Side-chain swaps in a nanobody against a Bacteroidota protein

The target is a type 1 periplasmic binding fold superfamily protein from Bacteroidota, or possibly one domain of it.

Target sequence: MKTFQIFSLLIISTLFFSCTDESDNSVKPGITINPNTEELITTVQIHLSDTNHVIIDTVAFNDPDGDGGNPPTIDTLMLQAGQSYLVNLKFIDASNPLSIKDITAEIEIEADEHLVCFDQTNIAGLSINKTDSDGNYELGLKSKWKLSPSASSNKGILKLTLKHQPDVKDGTCTPGDTDVEINFPVIIN

Starting nanobody, numbered sequentially along the chain: QVQLQESGGGLVQAGGSLRLSCAASGSITSILEMGWYRQAPGKQRELVAHSLDDGTTYYADSVKGRFTISRDNAKNTVYLQMNSLKPEDTAVYYCNALIALTPRRYAEYWGQGTQVTVSS

Modelled complex:
Amino acid sequence: MKTFQIFSLLIISTLFFSCTDESDNSVKPGITINPNTEELITTVQIHLSDTNHVIIDTVAFNDPDGDGGNPPTIDTLMLQAGQSYLVNLKFIDASNPLSIKDITAEIEIEADEHLVCFDQTNIAGLSINKTDSDGNYELGLKSKWKLSPSASSNKGILKLTLKHQPDVKDGTCTPGDTDVEINFPVIIN
Amino acid sequence: QVQLQESGGGLVQAGGSLRLSCAASGSITSILEMGWYRQAPGKQRELVAHSLDDGTTYYADSVKGRFTISRDNAKNTVYLQMNSLKPEDTAVYYCNALIALTPRRYAEYWGQGTQVTVSS
């Protein structure tokens, strides 16, 4: 039942709270995020533009049900050999359809506690250079991607990970906890 | 409507070997990726190895040279041969698969996990 799935998702959310006060989650209007509430990430979008900032594609991971009967869905990155892209990531909590949260904005505010990690070991011919930082280390919400001209017909997997690294960020993907991890299929044409 | 069934876990002494299997069943169109993750107590789940449908493989650095992933596409089954096992390999091992919904969209499935315990 879809109602049961929503309830199960909320139960999973409470497992991430160790010292959470049970404050009213329906603060309205001017919704204030309770600092003890863990944010869910139901949706991750990869926004691809050309170097003239013209939108080319949006590629999404989507898991609005959480642990329900429906598995997450993952779009394929359809990339062109020899092409360069400007890439912006969006992270969204759509677990409550009446109160969709922009998690990207929270990551920007807490940039010194977050790191986006790209693992390219399973896809040849893709180069990713992050273009944003927290002032000391890279962040990864914005990047430039370049496809080798010889990469046509390559396929594989790009692993995208969002790390939460409060007080332990060191520029690597090792410390901290994983907020979300996604295996995006990639096809280079 | 797709199920992943792991098998082959158990208790083994350090330096020993185990072979894990994971079979996918149900409404299967095509499987791009099958792989293995593991989660030790108090740790987050980590990718161990995976195999694409064209035979391309990936291994975590901690298992390179000791673990071998293989895949039987006809049986929709992935195997993990684990040699030279260490106490640090003790974890629940989960099967993972990306199964096509459309030519451009995949659904991600997980097995229930199988315990591997490596004693000193």

Every structure and binding effect described here is a computer prediction, not a measurement.

The first mutant swaps Tyr106 to Phe in CDR3, and is predicted to bind less readily than the starting design, the initial baseline. Its backbone still hydrogen-bonds to the target's Ile74, but the ring loses contact with the target's Pro185, which the binder's Leu98 now meets instead. Removing the hydroxyl may alter how the ring sits in this setting.

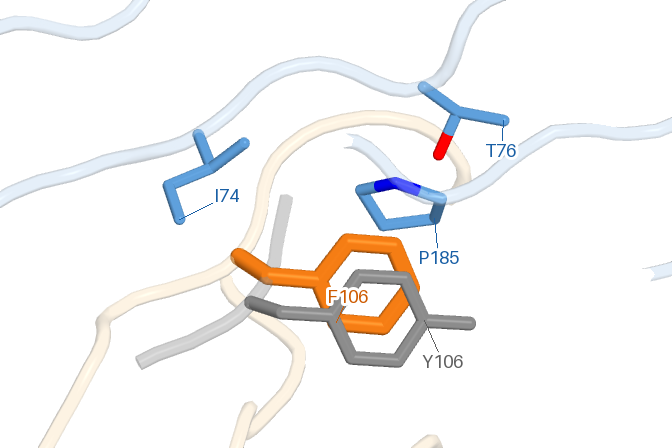
Tyr106 to Phe near Ile74, Thr76 and Pro185, with the old side chain gray, the new one orange and target residues blue. Throughout, dashed lines are the polar contacts of just the one model drawn; the discussion ignores those that don't recur across predictions.

Swapping Arg104 to Trp, also in CDR3, is computed to be strongly unfavorable. The arginine lies against the target's Met78 and hydrogen-bonds through its backbone to Thr76. The mutant has no reliable docked arrangement, perhaps because a rigid indole cannot fit where a flexible chain does.

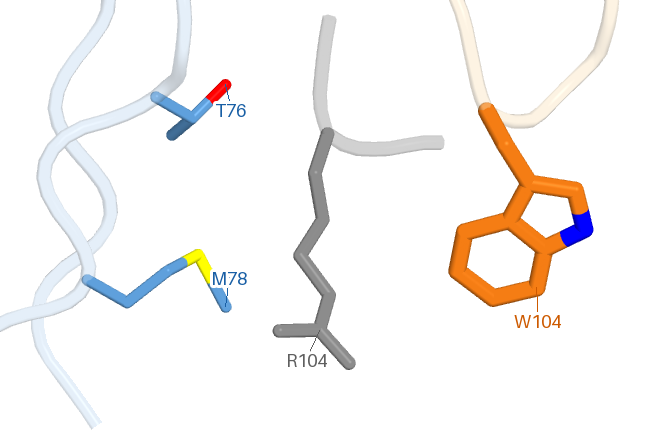
Arg104 to Trp, laid onto the baseline pose beside the target's Thr76 and Met78.

Where Asp53 to Glu, Leu98 to Ile and Pro103 to Phe are made together, predicted affinity falls sharply. In the baseline, CDR2's Asp53 forms a salt bridge with the target's Lys155, Leu98 grazes a largely hydrophobic patch, and Pro103 makes no lasting contact. No convincing complex emerges, and no single swap can be blamed.

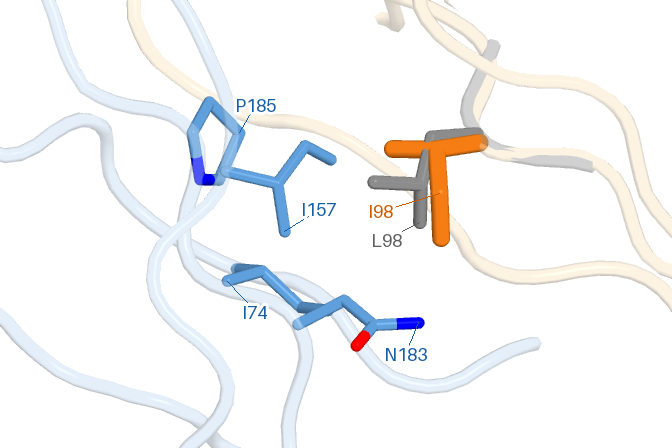
Leu98 to Ile, laid onto the baseline pose near the target's Ile74, Ile157, Asn183 and Pro185.

With Arg105 to Lys in CDR3, the binder is expected to bind more readily, and this mutant becomes the baseline. Both side chains rest against the target's Thr73 and pair with its Asp75. Lysine preserves the positive charge that suits this acidic spot, but the unchanged contacts do not explain the gain.

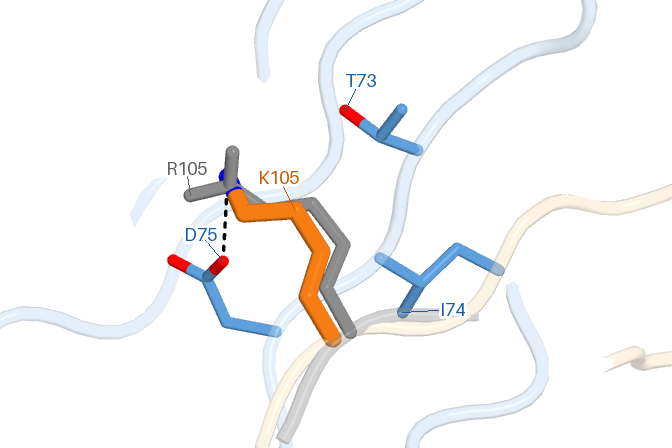
Arg105 to Lys beside the target's Thr73, Ile74 and Asp75.

The combination of Leu98 to Asp, Leu101 to His and Tyr106 to His is predicted to be highly unfavorable. The leucines only brush the target, while the tyrosine covers its Pro185. The mutant cannot be placed with confidence; plausibly, added charge and polarity suit the nonpolar surface around the target's Ile74 and Pro185 poorly.

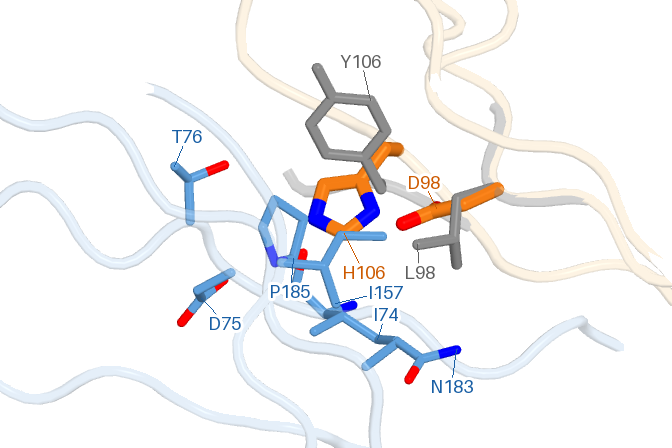
Tyr106 to His and Leu98 to Asp, laid onto the baseline pose near the target's Ile74, Ile157 and Pro185.

When Tyr109 to Thr is made at the end of CDR3, modelled affinity drops steeply. The tyrosine lies against the target's Pro71, whereas threonine finds no steady partner. A new salt bridge from the binder's Arg104 to the target's Asp57 does not compensate. Aromatic rings stack well on proline, and threonine is probably too small to substitute.

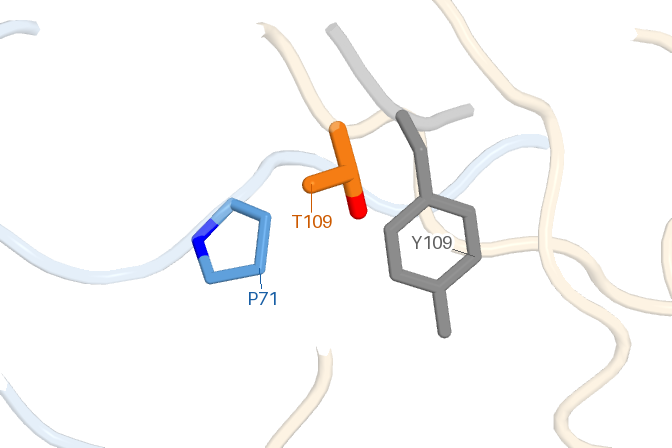
Tyr109 to Thr beside the target's Pro71.

Carrying Glu33 to Leu, Tyr58 to Ser and Tyr106 to Phe, the next mutant is predicted to bind more readily, and all three swaps enter the baseline. In CDR1, Leu33 replaces a charged group against the target's Ile157, a better chemical match. In CDR2, Ser58 gives up the tyrosine's contact with the target's Thr121. Phe106 this time stays on Pro185. The binder shifts, its framework Tyr37 trading a hydrogen bond with the target's Asn183 for one with Glu181. Credit cannot be divided, but Phe106 was unfavorable alone, so its effect may depend on context.

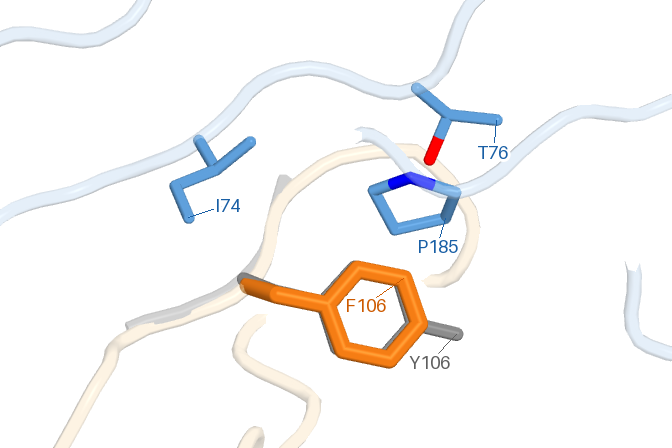
Tyr106 to Phe near the target's Ile74, Thr76 and Pro185.

Swapping Glu108 to Gln in CDR3 has essentially no computed effect, and the baseline stands. Despite a shift in pose, either residue touches the target's Pro72 and forms a backbone hydrogen bond with it. That bond needs no side-chain charge, which likely explains the tolerance.

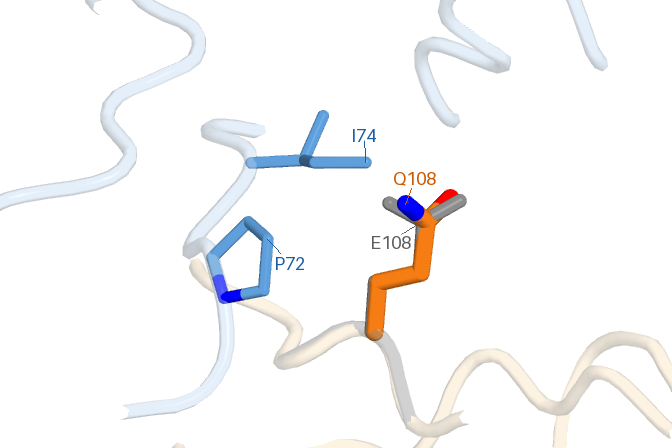
Glu108 to Gln near the target's Pro72 and Ile74, with the old binder laid onto the new pose.

Where Leu52 to Phe is made in CDR2, predicted affinity is roughly preserved, and leucine is kept. The larger ring retains contact with the target's Ile157 and extends to Lys155 and Gly156. As the binder moves, however, its Leu32 leaves Lys155 and Ile157, so gains and losses may cancel.

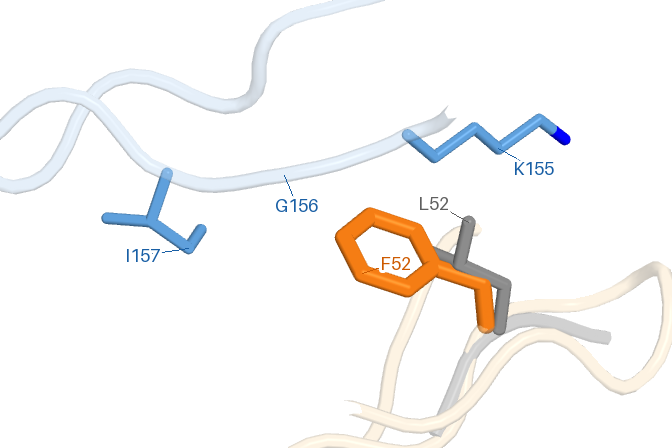
Leu52 to Phe near the target's Lys155, Gly156 and Ile157, with the old binder laid onto the new pose.

Given Leu32 to Gly, Arg104 to Pro and Ala107 to Val, the binder is expected to bind far less readily, and no dependable complex is found. Glycine removes a CDR1 side chain spanning the target's Lys155, Ile157 and Pro185. Proline lacks the amide hydrogen that backbone pairing with the target's Thr76 may need, and valine adds bulk where alanine meets Pro71. Any of these could be responsible.

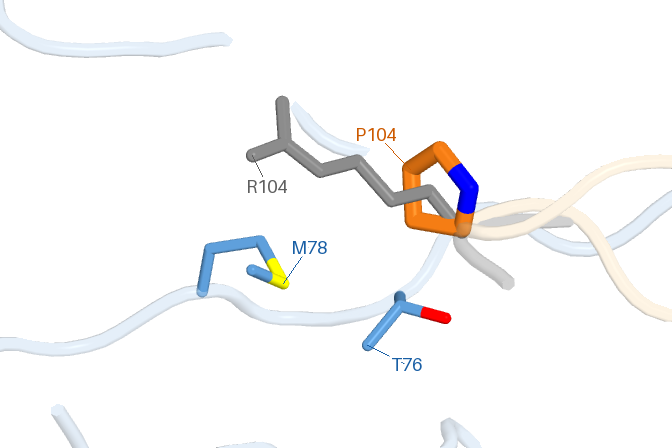
Arg104 to Pro beside the target's Thr76 and Met78.

Together, Leu32 to Tyr, Leu98 to Asp and Phe106 to His are modelled as strongly unfavorable. Tyr32 gains a hydrogen bond to the backbone of the target's Gly156 but leaves Ile157. In the shifted complex, Asp98 only skims the target's Pro185, and His106 loses it while keeping the backbone bond to Ile74. New polar contacts apparently cannot replace the lost hydrophobic cover.

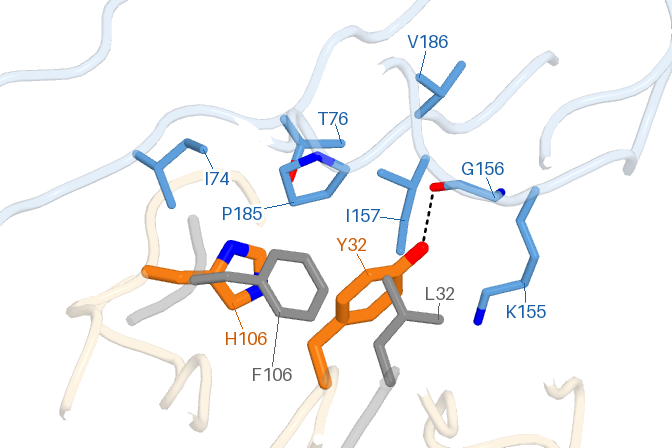
Leu32 to Tyr and Phe106 to His near the target's Ile74, Gly156, Ile157 and Pro185.

When Leu52 to Ile is made, computed affinity holds about level, and the baseline is retained. Isoleucine still meets the target's Ile157 and also reaches Asn122. The pose shifts and the binder's Asp53 loses its salt bridge to Lys155, suggesting that this ion pair is not indispensable.

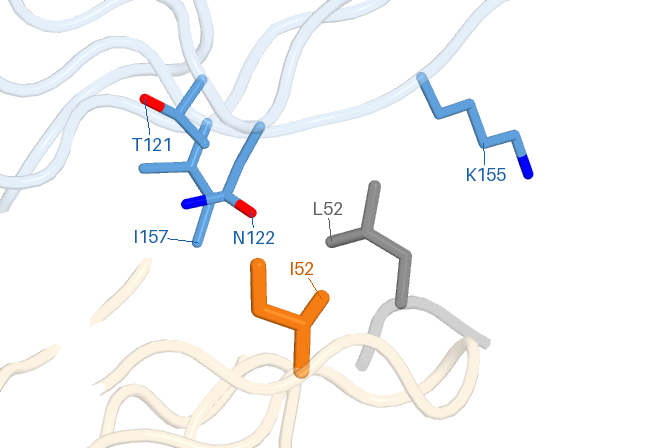
Leu52 to Ile near the target's Asn122, Lys155 and Ile157.

With Leu32 to Gln, Leu52 to Asp and Asp53 to Val, the mutant is predicted to bind much less readily. Gln32 keeps only the target's Pro185, while Asp52 and Val53 disengage from Ile157 and Lys155. The binder's Asp54 and Thr56 also lose their hydrogen bonds to Asn122. The swaps seem to invert the pattern this surface suits, offering polar groups to isoleucine and a nonpolar one to lysine.

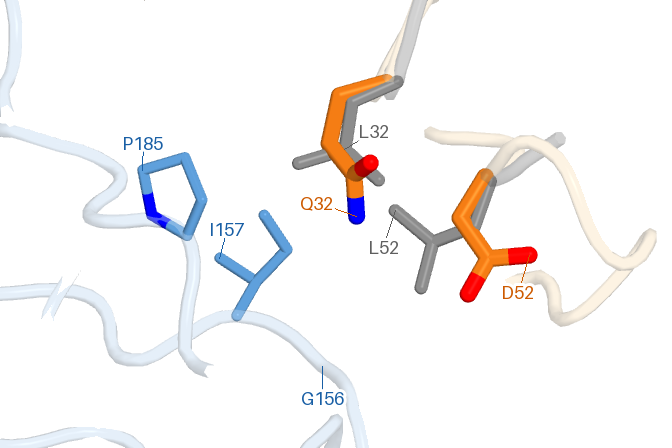
Leu32 to Gln and Leu52 to Asp near the target's Gly156, Ile157 and Pro185, with the old binder laid onto the new pose.

The set of Leu32 to Gln, Asp53 to Trp and Lys105 to Phe is computed to be very unfavorable. It removes the charged partners of the target's Lys155 and Asp75 and makes a hydrophobic contact residue polar. With no trustworthy pose, these effects cannot be separated.

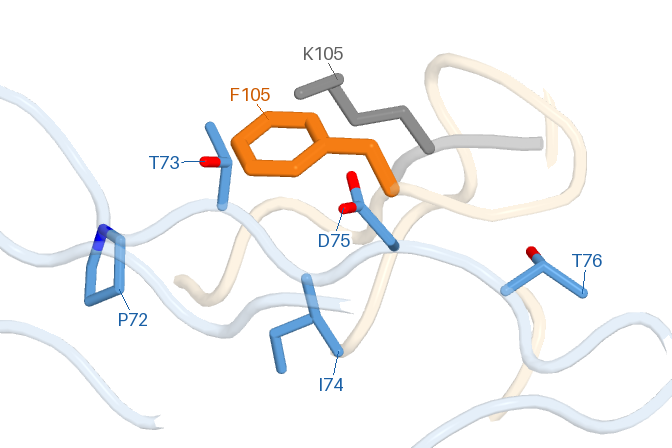
Lys105 to Phe, laid onto the baseline pose beside the target's Thr73, Ile74 and Asp75.

Where Phe106 to Ile is made, predicted affinity declines. Isoleucine keeps the backbone bond to the target's Ile74 and the contact with Pro185, and adds packing against Ile74. Yet the binder shifts, and its Leu32 comes away from Lys155 and Ile157. A branched side chain may seat the loop less well than a flat ring.

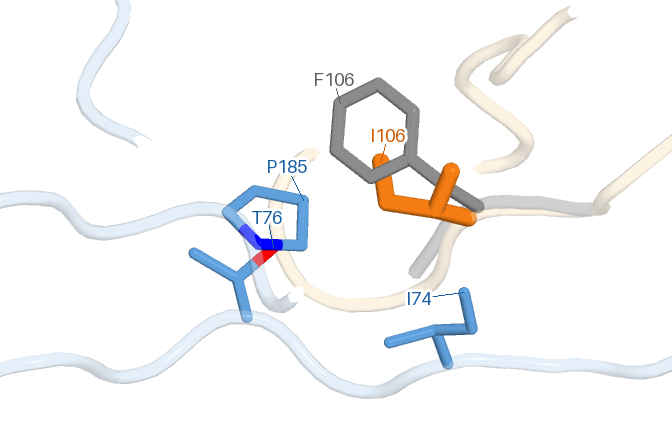
Phe106 to Ile near the target's Ile74, Thr76 and Pro185.

The best design overall carries Glu33 to Leu, Tyr58 to Ser, Arg105 to Lys and Tyr106 to Phe. It is predicted to bind far better than the start, through a confidently modelled interface.

Final sequence: QVQLQESGGGLVQAGGSLRLSCAASGSITSILLMGWYRQAPGKQRELVAHSLDDGTTSYADSVKGRFTISRDNAKNTVYLQMNSLKPEDTAVYYCNALIALTPRKFAEYWGQGTQVTVSS

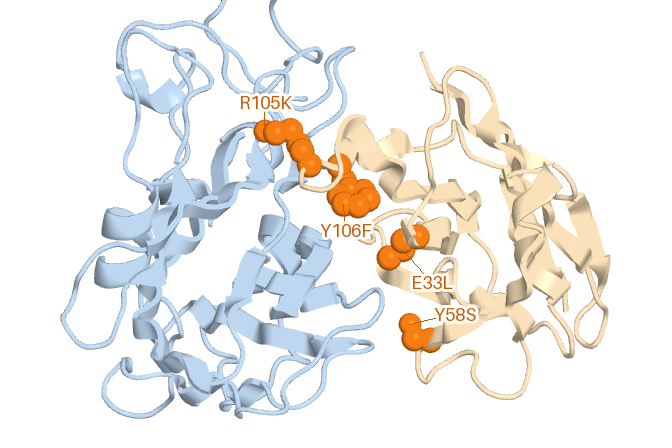
The final complex, with the target pale blue, the binder pale orange and the changed side chains as orange spheres.

Against this target, the predictions favor a CDR3 whose backbone pairs with the target's Pro72, Ile74 and Thr76 through binder positions 108, 106 and 104. They prefer arginine to tryptophan at 104, lysine at 105 facing Asp75, an aromatic ring at 106 over Pro185, and tyrosine at 109 against Pro71. Position 108 accepts glutamate or glutamine.

They also favor hydrophobic cover for the target's Ile157 and Pro185, with leucines at binder positions 32, 33 and 98, and leucine, isoleucine or phenylalanine at 52. Polar partners border this patch: the binder's Asp53 for Lys155, Asp54 and Thr56 for Asn122, and framework Tyr37 and Gln44 for Glu181 and Thr178. The changes to avoid are shrinking the rings at 106 and 109 and, on the weaker evidence of combined swaps, placing charged or polar side chains at 32, 52 or 98.